The target was a DUF3783 domain-containing protein from Eubacteriales, possibly a single domain of the full protein.

Target sequence: MKETVLLFNIPLRESRLKIGKALLPLNVTVKAVESKYYMESIGYLAGYKEMPAAGGTYDGNELEGEMIVMAGIHSAKVDLVLAALRKAGIPKSCLKAILTDTNRFWSAPRLYEELKKEHDTMSGI

Starting nanobody (VHH), numbered sequentially along the chain rather than by an antibody scheme: QVQLVESGGGLVQAGGSLRLSCAASGSTFSIYRMGWYRQAPGKQRDFLAVIDNGGSTEYADSVKGRFTISRDNAKNTAYLQMNSLKVEDTAVYYCAARRIYDLNLYYWGQGTQVTVSS

Backbone model:
């Protein structure tokens, strides 16, 4: 699997281009995921060949906020990717996750809910 | 927040083995990706190994085949088994915990010295 940064709910083309330019020196693939694919598992979207396509079209609501998922990114490179995203204008408040053995089976809405829940808990709401 | 305490460091002869432990407290262990790093004098801190909450691992090329990372979620502990140690492995070894779902949260232990003599 290639080192991949998945973009969810980043609608402005200019923002996606800034992210692509900032990540170019790190040799990672940047993939903007259209909401019609939100029924697919994150693992499938990241290019795991073992993950089956769910099929169908997602017709639910867009995510309530931006989400970025780092898939297969070597651990030595994670902080470099985070710094590049900040330089591209992505705020620290943007929900971000690493693809794991557990969450690779989840859909984007499911993952977003877990990230939001974790974020709200840690923020002392 | 999580607190990390490393142990198991010390002096060992080249070719020998050590097992480092990283005991975690103060937060749910299963929400962290656990890692081991080292820093030799005058050098940058180097990545060695990481294990996610489901058990998948990654190793730096310099230690593949010699070092093994593991975790015991029931004991809130991560381990680094180091075999075939070389003088070049001499460093302070650090345990790290990164939140899986908020990547800006990164916690470090105080470090444990490993010295490999020829």

All structures and outcomes described here were computed, and none rests on a binding measurement.

The first mutant carried R98H in CDR3 of the binder, and the predicted verdict was that binding worsened relative to the starting design. Neither sequence could be placed reliably on the target, so the decline could not be traced to particular contacts. The substitution exchanged a long, positively charged side chain for a shorter and mostly neutral ring. It was not kept.

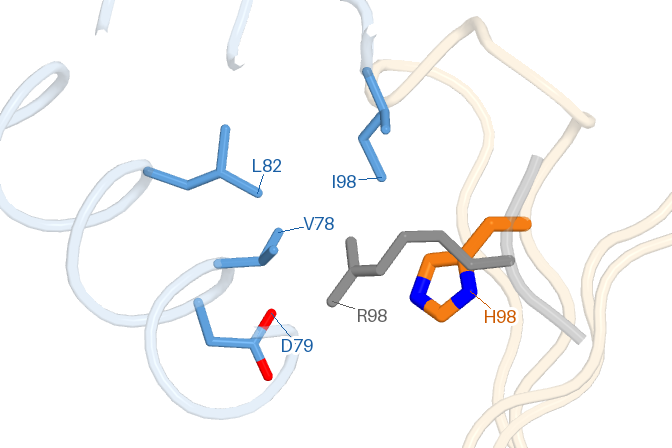
Close-up of R98H near target residues Val78, Asp79, Leu82 and Ile98, with the old side chain in gray, the new one in orange and the target's residues in blue. Only one of the repeated predictions is pictured each time, with dashes for its possible hydrogen bonds; the text goes by what most predictions agree on, which may be fewer bonds.

With R99L, at the next position in CDR3, the binder was predicted to bind the target less strongly than the starting design did. Leucine removed a positive charge and put a branched hydrocarbon in its place. The binding arrangement was uncertain both before and after the substitution, which left the result without a structural explanation. Binder Arg99 was retained.

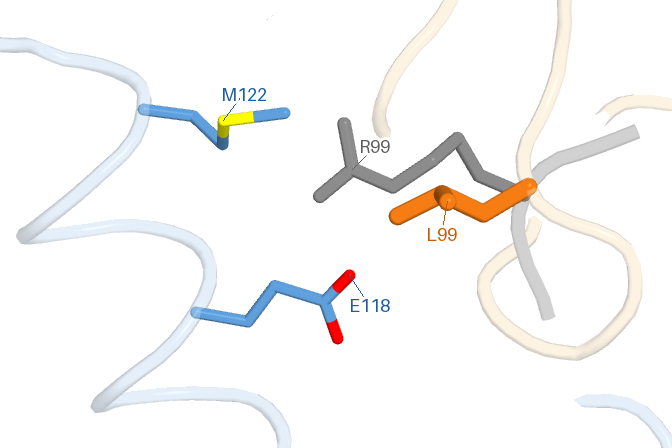
Close-up of R99L with target residues Glu118 and Met122.

The CDR3 substitution Y101K was computed to be unfavorable for binding. It traded the broad aromatic ring and hydroxyl of tyrosine for a flexible, charged chain. Either feature of tyrosine might have mattered, but no dependable model of the complex was available to distinguish them. The starting sequence remained the best design so far.

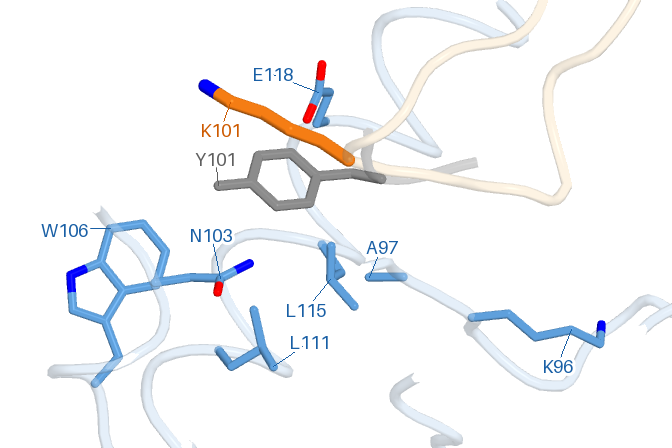
Close-up of Y101K with target residues including Ala97, Asn103, Trp106, Leu111, Leu115 and Glu118.

For R33D, in CDR1, the prediction was a loss of binding strength. This substitution reversed the charge at the position and shortened the side chain considerably. As with its parent, the mutant had no well-defined position on the target, so the effects of charge and length could not be separated. It was set aside.

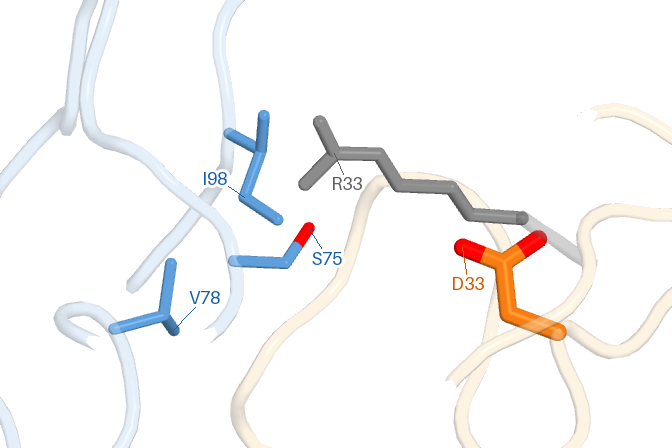
Close-up of R33D with target residues Ser75, Val78 and Ile98.

Given D102H in CDR3, the binder was expected to bind about as well as the starting design. Replacing the acidic side chain with a polar ring left the placement on the target unresolved. Removal of the negative charge was apparently not sufficient to help, and the substitution was not carried forward.

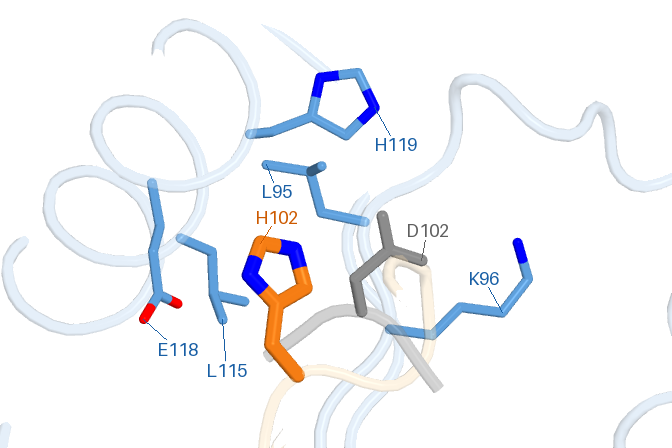
Close-up of D102H with target residues Leu95, Lys96, Leu115, Glu118 and His119.

The next mutant carried D102L at the same position, and predicted binding improved over the starting design. The complex could now be modelled with confidence, with binder Leu102 resting against Leu115, Glu118 and His119 on a helix of the target. Leucine plausibly suited the nonpolar surface offered by Leu115 and the carbon portions of its neighbors, whereas aspartate would have brought a like charge close to Glu118. Since histidine had made little difference, the benefit seemed to depend on the hydrophobicity or shape of leucine as well as on the loss of charge. The D102L mutant became the best design so far.

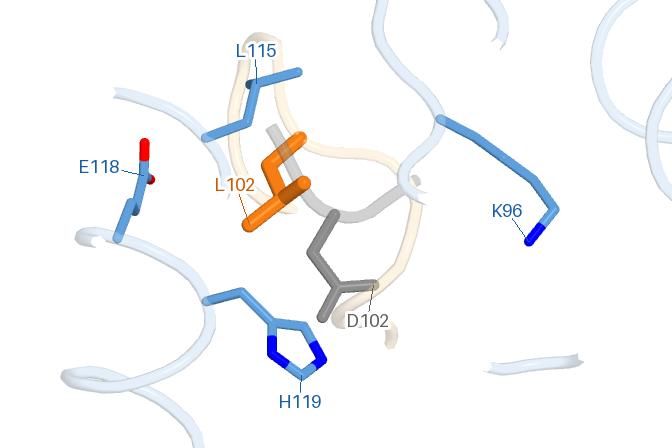
Close-up of D102L with target residues Lys96, Leu115, Glu118 and His119.

When I100V was added to CDR3 of that design, the computed binding strength was essentially unchanged. Binder Ile100 had only grazed target Ile98, and valine made similarly faint contact with target Ile98 and Thr100. Both side chains are hydrophobic and branched at the beta carbon, and the methyl group that separates them seemed to contribute little in this arrangement. Isoleucine stayed.

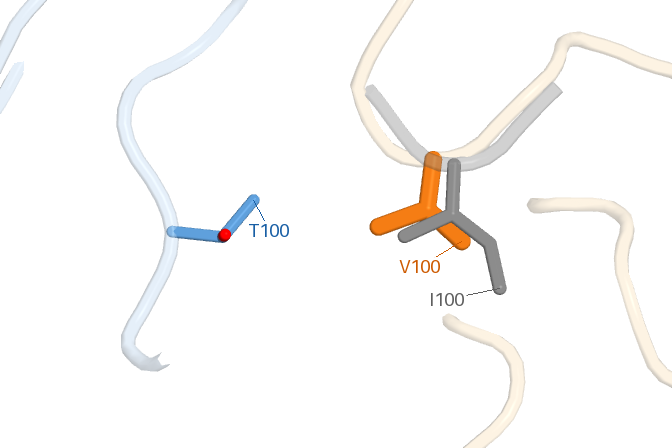
Close-up of I100V with target residue Thr100.

In the D102L background, the CDR3 substitution R98L was predicted to be strongly unfavorable. Binder Arg98 had formed a salt bridge with Asp79, on a helix of the target. Leucine could not supply this interaction, and the mutant no longer settled into a reliable binding arrangement. Together with the earlier decline for histidine, this suggested that the position needed the reach and positive charge of arginine. The substitution was discarded.

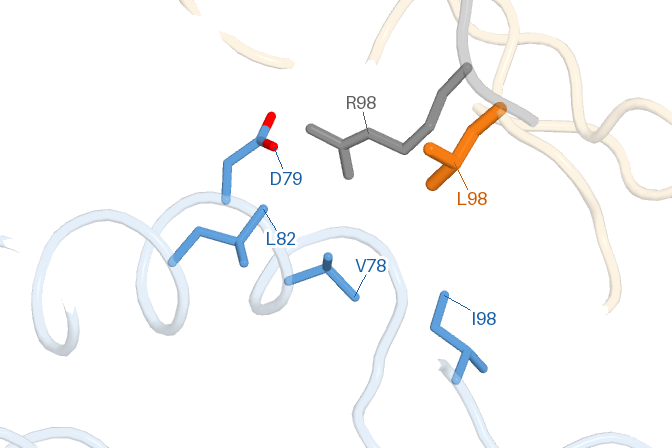
Close-up of R98L with target residues Val78, Asp79, Leu82 and Ile98.

For L103P, also in CDR3, the prediction was a large gain over the best design so far. Binder Leu103 had lain against target Met70, Val78, Leu82, Lys96, Ala97 and Ile98, and its backbone had formed a hydrogen bond with that of Lys96. Proline kept contact only with Lys96 and Ile98, on a strand of the target, and did not make the backbone bond.

The rest of the interface shifted as well. Binder Ile100 gained a backbone-to-backbone hydrogen bond with target Ile98, binder Arg98 came to rest against target Val78, and binder Ser56 formed a hydrogen bond to target Asp101. In the framework, Tyr37 lost its hydrogen bond and packing with target Asp79, and Phe47 lost contact with target Ala76. Because proline restricts backbone rotation, one interpretation was that it held CDR3 in a shape better matched to the target strand, which outweighed its own reduced packing. The design carrying D102L and L103P became the best design so far.

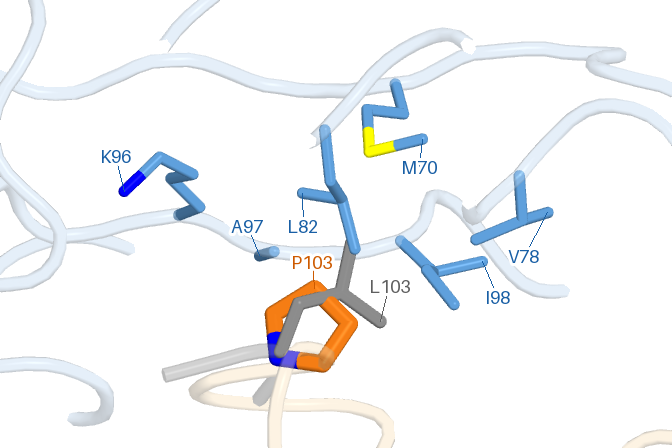
Close-up of L103P with target residues Met70, Val78, Leu82, Lys96, Ala97 and Ile98.

Given S56T in CDR2, this binder was expected to bind no differently. Binder Ser56 had formed hydrogen bonds with Asp101, in a loop of the target, including one involving the backbone, and threonine reproduced them. The hydroxyl was conserved, and the added methyl group appeared neither to help nor to interfere. Serine was retained.

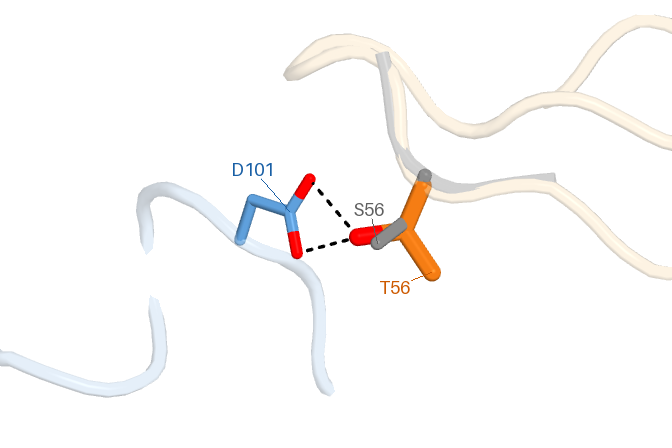
Close-up of S56T with target residue Asp101.

The following mutant carried D52G in CDR2, and predicted binding worsened sharply. Binder Asp52 had been in contact with target Thr100, and with glycine in its place the complex could not be modelled reliably. Glycine has no side chain to fill that space and also loosens the backbone. Lost contact, a more mobile CDR2 or both could therefore have been responsible. The substitution was not kept.

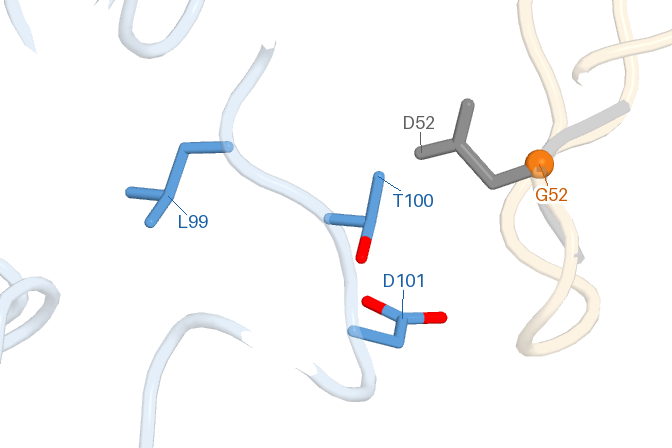
Close-up of D52G, laid onto the earlier design's pose, with target residues Leu99, Thr100 and Asp101.

When I100V was introduced into CDR3 again, now alongside D102L and L103P, the binder was predicted to bind less strongly than the best design so far. Valine preserved both the backbone hydrogen bond with target Ile98 and the packing against target Thr100, so the contacts did not explain the decline. The same substitution had been neutral when this residue hardly reached the target. The extra methyl group of isoleucine may have begun to matter once the loop sat more closely, and Ile100 was retained in the binder.

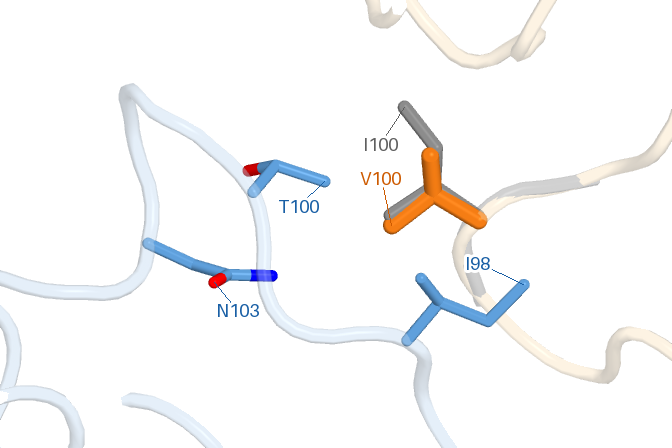
Close-up of I100V with target residues Ile98, Thr100 and Asn103.

The CDR2 substitution E58I was computed to be highly unfavorable for binding. Binder Glu58 had lain against target His74 and Ser75 and formed hydrogen bonds to both the backbone and the side chain of Ser75. The isoleucine side chain could make neither bond, and the position of the mutant on the target became uncertain. This spot, where a target loop met a helix, appeared to call for a hydrogen-bond acceptor with sufficient reach. Glutamate stayed.

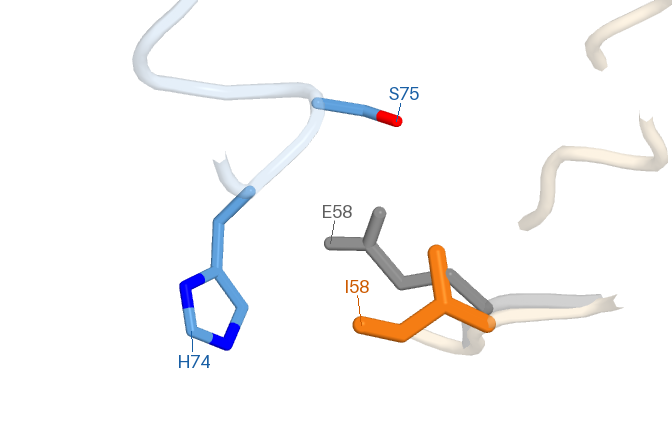
Close-up of E58I, laid onto the earlier design's pose, with target residues His74 and Ser75.

For R33M, in CDR1, the prediction was a large gain in binding strength. Arginine and methionine both lay against target Ile98, but methionine did so without bringing a charge to that hydrophobic side chain. Elsewhere, binder Asn53 gained a hydrogen bond to target Thr100 and contact with target Thr102. Binder Ser56 lost a hydrogen bond to target Asp101, and binder Glu58 lost its packing against target Ser75.

A long, uncharged side chain plausibly suited this site and allowed CDR2 to settle differently. That reading also fitted the decline seen with the short, charged aspartate, although R33D had been tested in the starting sequence. R33M joined D102L and L103P in the best design so far.

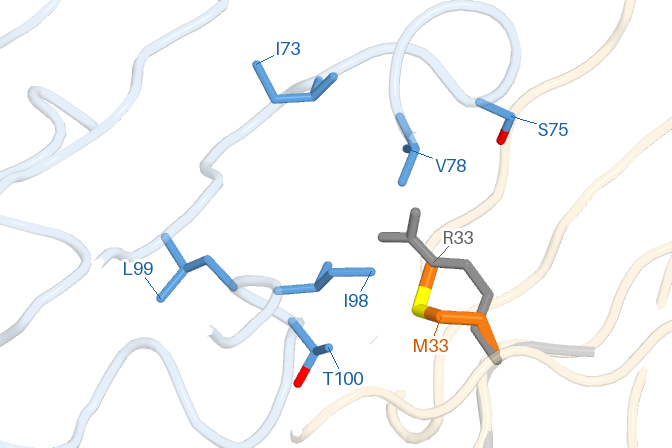
Close-up of R33M with target residues Ile73, Ser75, Val78, Ile98, Leu99 and Thr100.

Given N53I in CDR2, the binder was expected to bind much worse than that design. Binder Asn53 had formed hydrogen bonds with target Thr100 and Thr102 and had nestled against the latter, whereas isoleucine made no persistent contact with the target. Binder Asp52 also lost its contact with target Thr100 and its hydrogen bond to the backbone of target Asp101, and binder Arg99 lost a salt bridge with target Glu118.

New contacts from binder Phe47 to target Ala76 and binder Val50 to target Ser75, with a restored hydrogen bond from binder Ser56 to target Asp101, did not compensate. The asparagine amide seemed to help fix the binder's position against the threonine-containing stretch of the target, and it was retained.

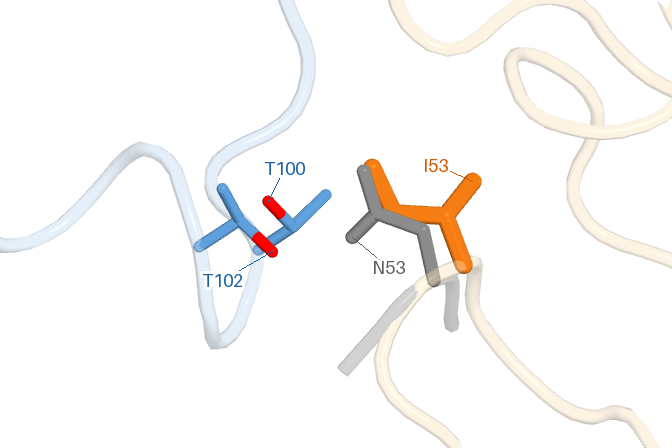
Close-up of N53I with target residues Thr100 and Thr102.

The CDR3 substitution R98H was then revisited in the design carrying R33M, D102L and L103P, and predicted binding worsened greatly. Binder Arg98 had rested against target Val78 while forming its salt bridge with target Asp79. With histidine, no trustworthy binding arrangement was found. Histidine is shorter and usually uncharged at neutral pH, so it was probably unable to fill either role. The result agreed with the earlier R98H and R98L mutants, and arginine was kept.

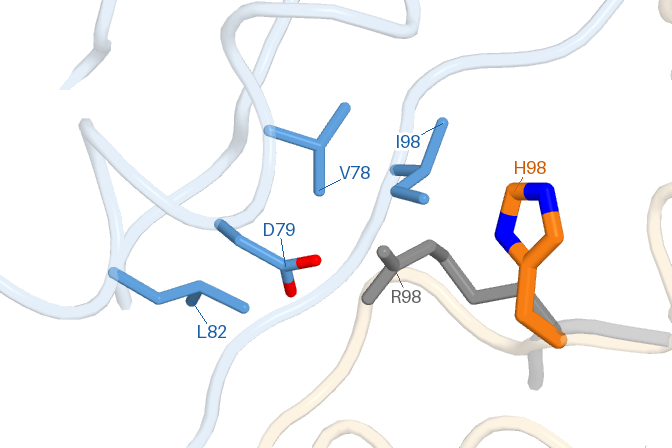
Close-up of R98H, laid onto the earlier design's pose, with target residues Val78, Asp79, Leu82 and Ile98.

The best design overall differed from the start by R33M, D102L and L103P. It was predicted to bind far better than the starting nanobody, and its interface was modelled with confidence.

Final sequence: QVQLVESGGGLVQAGGSLRLSCAASGSTFSIYMMGWYRQAPGKQRDFLAVIDNGGSTEYADSVKGRFTISRDNAKNTAYLQMNSLKVEDTAVYYCAARRIYLPNLYYWGQGTQVTVSS

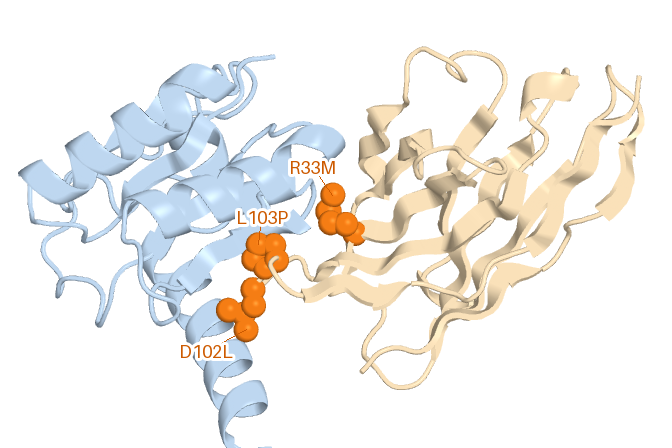
The whole final complex, with the target in pale blue, the binder in pale orange and the side chains that differ from the start as orange spheres.

Taken together, the predictions favored a CDR3 that paired with the target strand through backbone hydrogen bonds, from binder Ile100 to target Ile98 and from binder Leu102 to target Lys96. They favored isoleucine at binder position 100, leucine at 102 and proline at 103, with an uncharged methionine at 33 against target Ile98. Binder Tyr101 supplied a broad aromatic contact with target Ala97, Trp106, Leu111, Glu114, Leu115 and Glu118, and a hydrogen bond to target Asn103. Binder Arg98 and Arg99 supplied long, positive side chains that paired with target Asp79 and Glu118 and lay against target Val78 and Met122, respectively.

In CDR2, the predictions favored polar side chains: Asp52 and Asn53 for the target stretch from Thr100 to Thr102, and Glu58 for target His74 and Ser75. Serine and threonine served about equally at binder position 56. The changes to avoid, according to the predictions, were replacing either CDR3 arginine with a shorter neutral residue, putting a charged residue at binder position 33 or lysine at 101, reducing Asp52 to glycine, and exchanging the hydrogen-bonding groups at 53 and 58 for hydrophobic bulk.